Nanobody swaps against electron transfer flavoprotein regulatory factor 1

The target was electron transfer flavoprotein regulatory factor 1 from Stramenopiles, possibly a single domain of it. The site was a mostly helical surface mixing aromatic, aliphatic and charged side chains, with a short loop at one edge. The binder was a 121-residue nanobody, numbered sequentially along its chain rather than by an antibody scheme.

Target sequence: MHPLVRDLYKRLLTVGKEYPQGLDWVKSKAKPWIMQNAALTDEVDIKKKVAEGRFWVREMQSVIKLKKYRTLKKRYY

Starting nanobody: QVQLVESGGGLVQAGGSLRLSCAASGFSLSDGSTYWYRQAPGKEREWVAAIYSFGDDTRYADSVKGRFTISRDNAKNTVYLQMNSLKPEDTAVYYCNVMIIGSSGLMATYWGQGTQVTVSA

Modelled complex:
Amino acid sequence: MHPLVRDLYKRLLTVGKEYPQGLDWVKSKAKPWIMQNAALTDEVDIKKKVAEGRFWVREMQSVIKLKKYRTLKKRYY
Amino acid sequence: QVQLVESGGGLVQAGGSLRLSCAASGFSLSDGSTYWYRQAPGKEREWVAAIYSFGDDTRYADSVKGRFTISRDNAKNTVYLQMNSLKPEDTAVYYCNVMIIGSSGLMATYWGQGTQVTVSA
């Protein structure tokens, strides 16, 4: 497995610890992707998959931010 | 080359239903996140719903949760917003917004022209 793909999977799991559906749900969505890409050797294909995974981290962070905003709103308003 | 075309707006009585469509060309909607926003006269644009590329996960604004459903049909390259139990407060122009990753790794954002939804009492 290419190191960039492995490091990205670790990043997904780290962010996934705060995800509303929980880490097990995040793993269930990320595992097919990691398994499908485990044997990639072409540098262009690897960079494309890393960009895709970084986009997912960004999406997940947006969802986590929305959860945090709603928690604050309920508590104080 | 990238186009987003909203359709399905109209006039409906309170308690009624509408289904909005956002059809995309020039890229695959499954590779990005799609958002619905709305803007009522004299109000700021507000987020309504999202469908993400990761896990096809969905999120809703509190004001529409339980009444609206976002979905994606990958074969038609179209995102839908099913709006049920409509209220006069839902009257607005609804906009489709897409965020994608370009080949350079830079994010790109596209907006549709909007579709009017009017809910009469």

All structures and outcomes here were computed, and experiments might find otherwise.

In the starting model, the nanobody's CDR2 lay across target W25, W56, E59 and V63 and reached the loop from Y19 to Q21. CDR3 covered target A51, F55 and R58, while the framework met target L66 and R70. Swaps were always made in the nanobody, and each round was compared with the parent sequence, the best design up to then.

Round 1 made D31→E in CDR1 and R59→G in CDR2, and the variant was a far poorer predicted binder. It could not be placed reliably on the target. Binder D31 had sat near the like charge of target E52, which glutamate would not relieve. Binder R59 had hydrogen-bonded to target Q21 and rested against V63 and L66. Losing that side chain seemed the likelier cause, although the swaps were not separated.

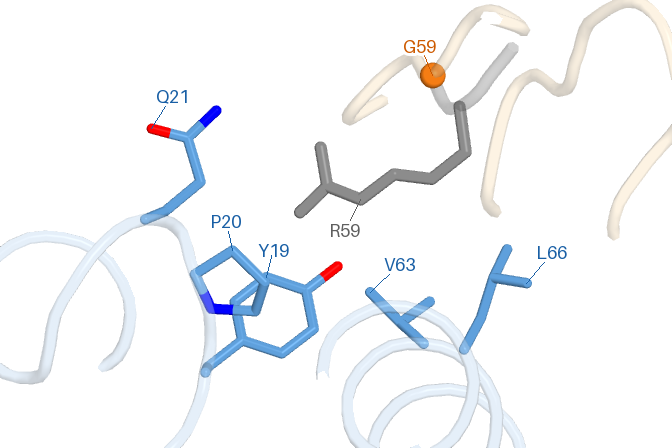
R59→G near target Y19, P20, Q21, V63 and L66, with the old side chain gray, the new residue orange and the target blue. In every panel, a dashed line is a polar contact in that particular model; the discussion ignores those that don't recur across predictions.

Round 2 paired S53→N with F54→L in CDR2 and ranked far worse, yielding no dependable model of the complex. Binder S53 had hydrogen-bonded to target W56 and E59. Binder F54 had nestled among target W25, V26, K29, A30, W56 and M60, a largely nonpolar pocket that the smaller leucine probably could not fill as well.

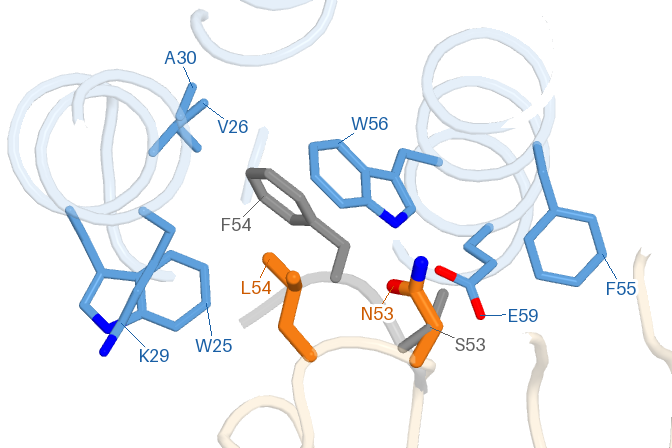
S53→N and F54→L laid onto the earlier pose, near target W25, V26, K29, A30, W56 and E59.

In round 3, S28→T in CDR1 and A108→V in CDR3 were predicted to be advantageous. Neither position touched the target consistently before or after, so the contacts did not explain the gain. Both swaps entered the parent sequence.

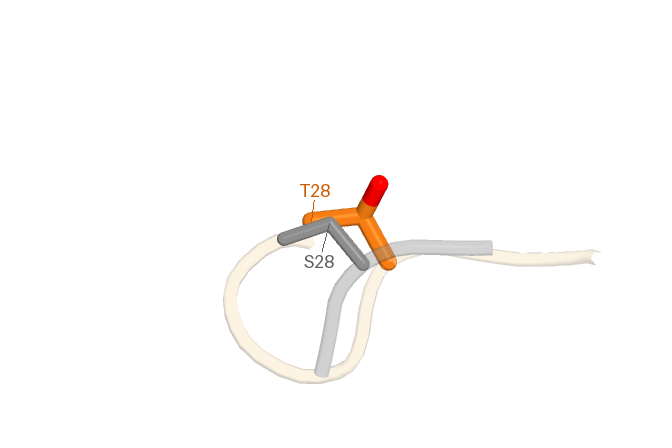
S28→T, with no target residue near enough to be drawn.

Round 4 combined S53→A in CDR2 with M107→E in CDR3 and gave a better predicted binder. Methionine had leaned on target F55 and R58, while glutamate kept the F55 contact and formed a salt bridge with R58. Alanine gave up the serine's hydrogen bonds and only grazed target W56 and E59, but binder S33 and Y35 now hydrogen-bonded to E59. Binder F54 lost its backbone bond to that glutamate, and binder R59 traded contact with target L66 for P20. Either the new charge pair or the rearranged bonding could have helped, and both swaps were kept.

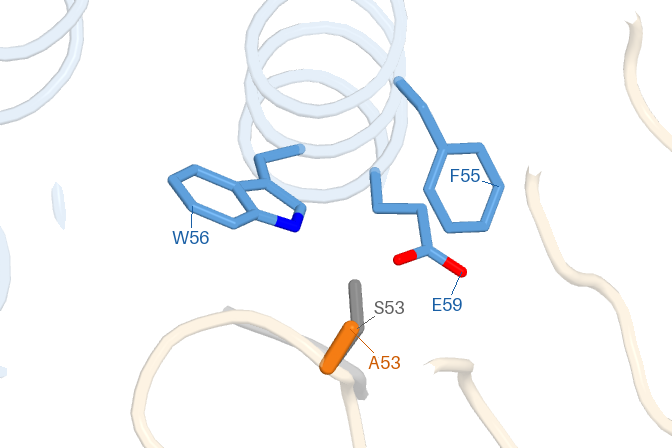
S53→A beside target F55, W56 and E59.

Round 5 tried F54→Y and D57→R in CDR2, a pair that was greatly inferior by the score and left the docking uncertain. Tyrosine would bring a hydroxyl into the nonpolar pocket, where binder F54 by now also touched target L12. Binder D57 had hydrogen-bonded to target Y19 and Q21 and lain against Y19 and W25. Arginine, longer and a donor rather than an acceptor, was unlikely to reproduce those bonds.

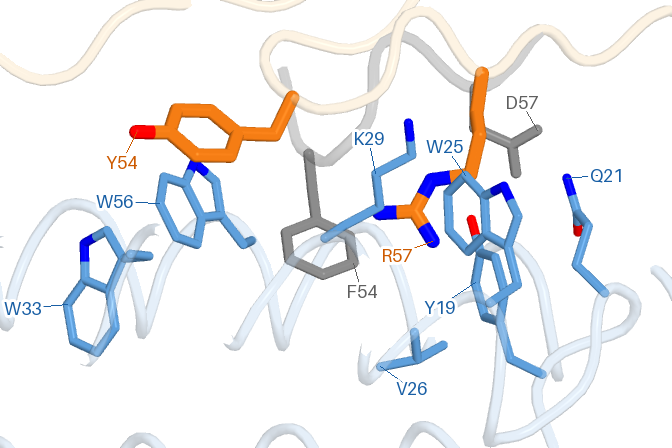
F54→Y and D57→R laid onto the earlier pose, near target Y19, Q21, W25, V26, K29 and W56.

With R59→P in CDR2 and I101→V in CDR3, round 6 ranked far worse, and no trustworthy complex emerged. Proline could not reach out as arginine had to target P20, Q21 and V63, and it might have distorted the nanobody's strand. Valine removed just one carbon from a side chain touching target A51, E52 and F55, chemically the milder change.

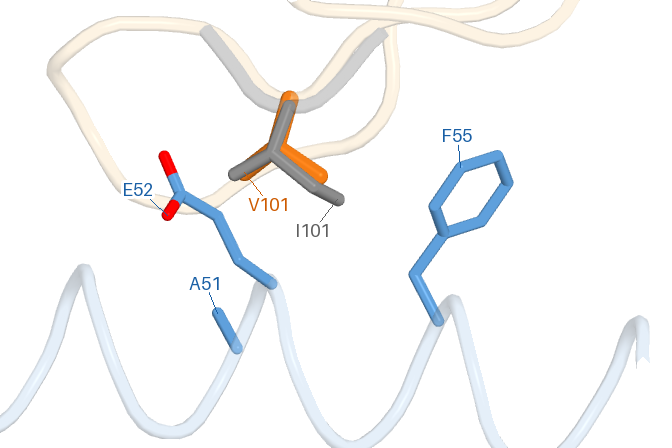
I101→V laid onto the earlier pose, beside target A51, E52 and F55.

Round 7 introduced R59→W in CDR2 and S103→D in CDR3, and the result was a poorer predicted binder. Tryptophan preserved the contacts with target P20 and V63 but hydrogen-bonded to Y19 instead of Q21, while binder D57 gained packing against Q21. Aspartate turned the serine's marginal contact with target K48 into a salt bridge. That exposed charge pair may have been worth too little to offset the loss of the arginine.

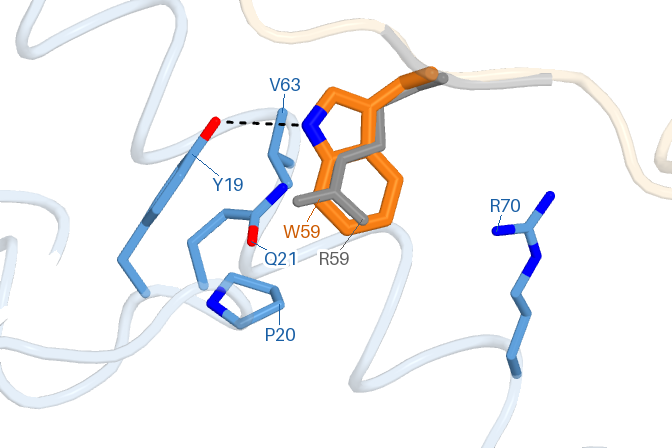
R59→W among target Y19, P20, Q21, V63 and R70.

The round 8 swaps, S33→V in CDR1 and G102→W in CDR3, were predicted to be severely damaging, with no settled binding arrangement. Binder S33 had touched target F55 and hydrogen-bonded to E59, a bond that valine's side chain cannot make. Binder G102 had only brushed target K48, but replacing a flexible glycine with bulky tryptophan could also have reshaped CDR3.

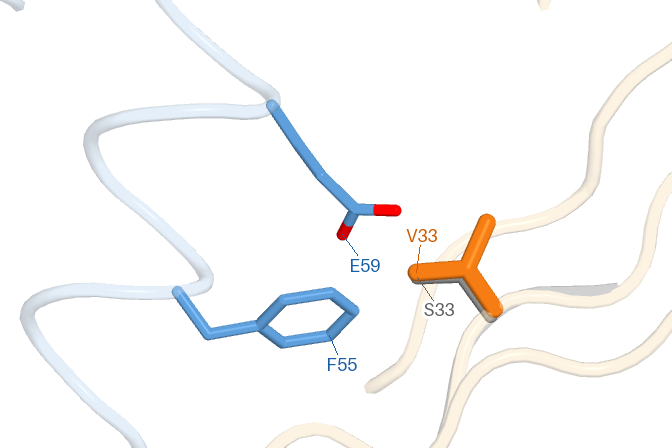
S33→V laid onto the earlier pose, next to target F55 and E59.

Round 9 tested Y35→F in CDR1 with R59→Q in CDR2 and was far inferior by the score. The nanobody's position became unreliable. Phenylalanine lacked the hydroxyl that had bonded to target E59. Glutamine could still form hydrogen bonds, but it was neutral and shorter than the arginine that had spanned target P20, Q21 and V63. Either modest change might have been costly.

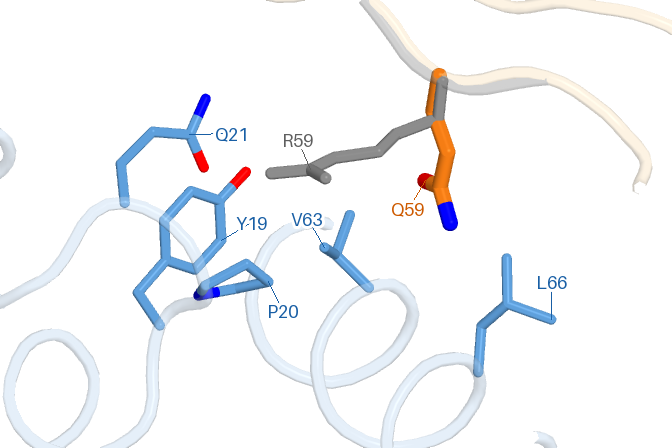
R59→Q laid onto the earlier pose, near target Y19, P20, Q21, V63 and L66.

In round 10, Y35→N in CDR1 and F54→P in CDR2 produced a much poorer predicted binder that could not be docked convincingly. Asparagine was probably too short to take over the tyrosine's bond to target E59. Proline would leave most of the pocket around target W25 and W56 empty while constraining the CDR2 backbone.

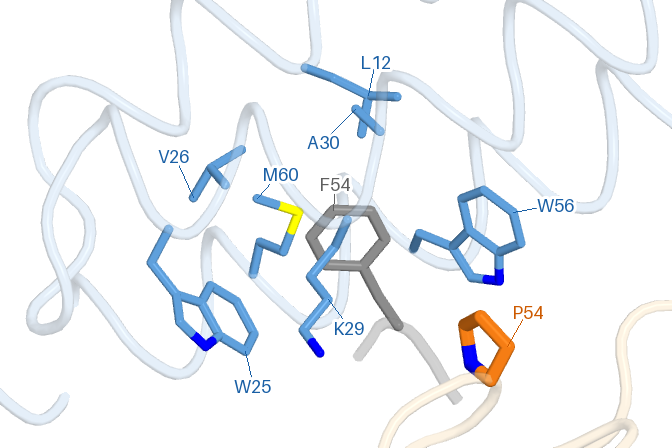
F54→P laid onto the earlier pose, among target L12, W25, V26, K29, A30, W56 and M60.

Round 11 made Y52→R in CDR2 and G102→D in CDR3, and it ranked worse. Binder Y52 had lain against target E59 and V63. Arginine retained the V63 contact and formed a salt bridge with E59, while aspartate, like the glycine, scarcely reached target K48. The flat ring may have suited this spot better than a charge, or CDR3 may have needed its glycine.

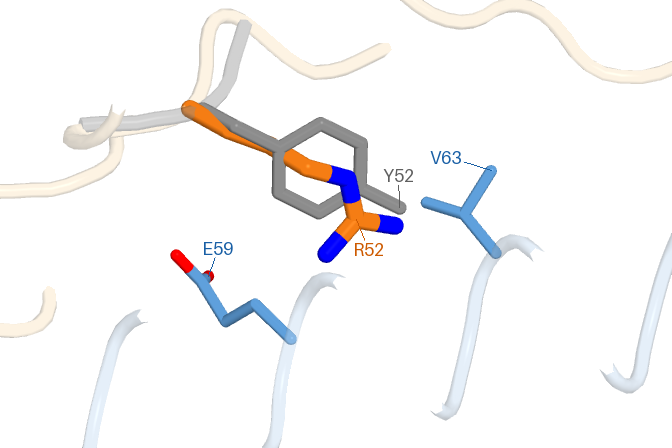
Y52→R beside target E59 and V63.

Round 12 repeated Y52→R, this time with S103→L in CDR3, and the pair was predicted to be severely damaging. No reliable complex was obtained. The tyrosine's packing against target E59 and V63 was again removed, and leucine put a greasy group where serine had only skimmed target K48. The two rounds together cast suspicion on the arginine, though their different severity suggested that the accompanying swaps mattered too.

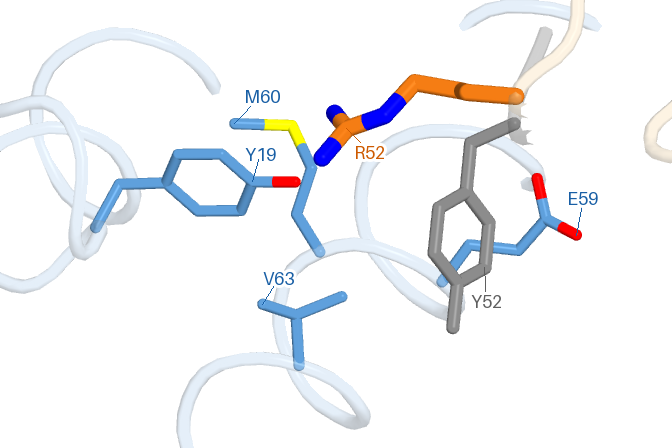
Y52→R laid onto the earlier pose, near target Y19, E59, M60 and V63.

For round 13, D57→E in CDR2 was joined with M99→R in CDR3, and the variant was inferior by the score. Glutamate kept the aspartate's contacts with target Y19, Q21 and W25 and added packing against Q21, but binder R59 lost its hydrogen bond to Q21. The longer acid may have crowded its neighbor. Arginine at binder position 99 lay against target F55, as methionine had.

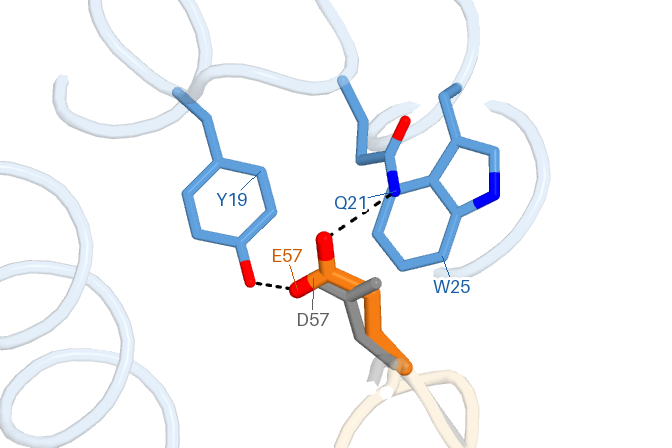
D57→E beside target Y19, Q21 and W25.

Round 14 combined F54→L in CDR2 with E107→Q in CDR3 and ranked far worse. The nanobody was modelled in a different orientation, with leucine outside the pocket and against target K65 and Y69. Glutamine left target F55 and R58, touching V63 and bonding to Q21 through its backbone. Shrinking the aromatic anchor and neutralizing a salt bridge together probably left too little to hold the original arrangement.

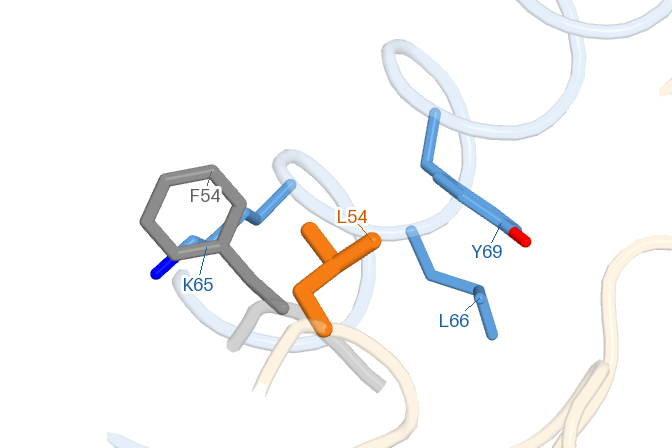
F54→L with the old binder laid onto the new pose, near target K65, L66 and Y69.

Round 15, with Y35→G in CDR1 and G102→K in CDR3, gave a far poorer predicted binder whose placement was unresolved. Glycine removed both the tyrosine ring and its hydrogen bond to target E59. Lysine brought a positive charge near target K48 and took away the flexibility of the CDR3 glycine, so either swap could have contributed.

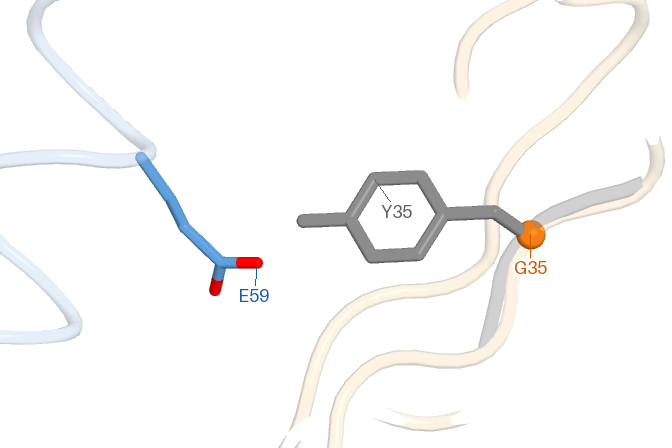
Y35→G laid onto the earlier pose, near target E59.

Round 16 brought together M99→R and I101→V in CDR3, and they were predicted to be advantageous. Arginine stayed against target F55, and valine still touched target A51, E52 and F55. Arginine can stack on an aromatic ring, but the unchanged contact partners did not reveal the source of the gain. Both swaps joined the parent sequence. Their success here suggested that R59→P and D57→E had been the main liabilities in rounds 6 and 13.

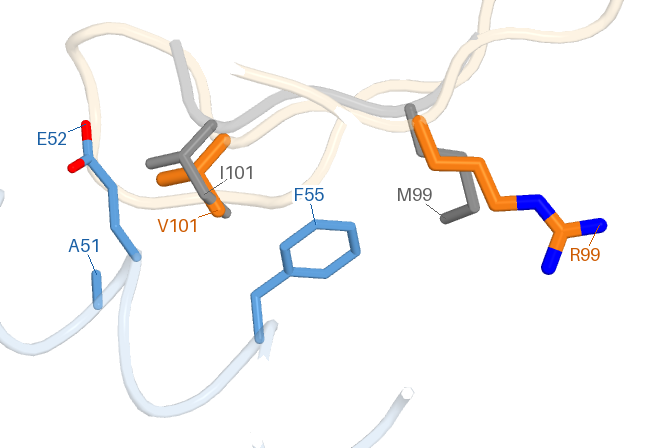
M99→R and I101→V beside target A51, E52 and F55.

In round 17, L29→I in CDR1 and I100→R in CDR3 were predicted to be tolerated, ranking about level with the parent sequence. Binder position 29 had no lasting target contact with either residue, and position 100 only grazed target F55 in both forms. These positions appeared peripheral to the interface, and the swaps were not kept.

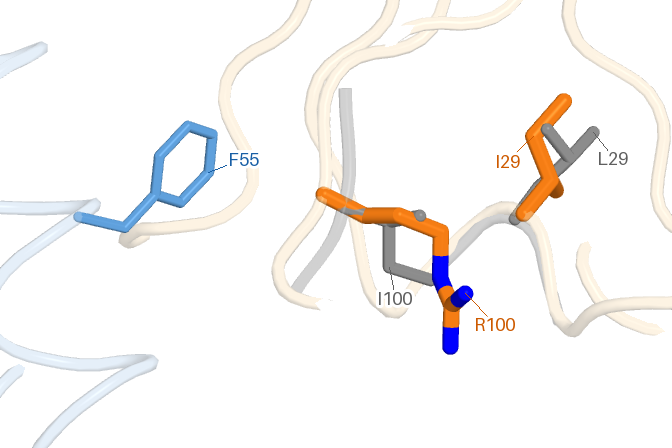
L29→I and I100→R, with target F55 drawn.

The best design overall was the round 16 variant, carrying S28→T, S53→A, M99→R, I101→V, M107→E and A108→V. It ranked far better than the starting nanobody, and its interface was predicted with confidence.

Final nanobody: QVQLVESGGGLVQAGGSLRLSCAASGFTLSDGSTYWYRQAPGKEREWVAAIYAFGDDTRYADSVKGRFTISRDNAKNTVYLQMNSLKPEDTAVYYCNVRIVGSSGLEVTYWGQGTQVTVSA

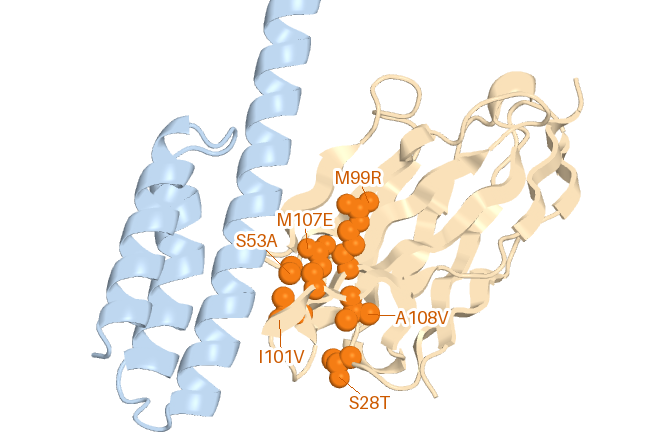
The whole final complex, with the target pale blue, the binder pale orange and the side chains that differ from the start as orange spheres.

Since swaps always came in pairs, the preferences at single positions remained inferences. The predictions favored phenylalanine at binder position 54, filling the pocket of target L12, W25, V26, K29, A30, W56 and M60. Around target E59 they favored hydroxyl donors at binder S33 and Y35, with the ring of binder Y52 covering E59 and V63 and a small alanine sufficing at position 53. The target's Y19 to Q21 loop was best served by a short acid at binder position 57 and a long arginine at 59.

On the helix bearing target A51, F55 and R58, the predictions favored binder R99 and a compact V101 against F55, with binder E107 pairing with R58. The framework completed the modelled interface, placing binder W47 against target L66 and binder Y60 and D62 in bonds with target R70, although binder K65 remained near that like charge.

The changes to avoid, by these predictions, were replacing binder F54, Y35 or R59, removing the hydroxyl of binder S33, lengthening or reversing the charge of binder D57, and substituting binder G102, since every variant that did so ranked lower. New salt bridges to target E59 or K48 did not make up for the changes that came with them, so the models favored adding charge pairs only where the existing packing survived.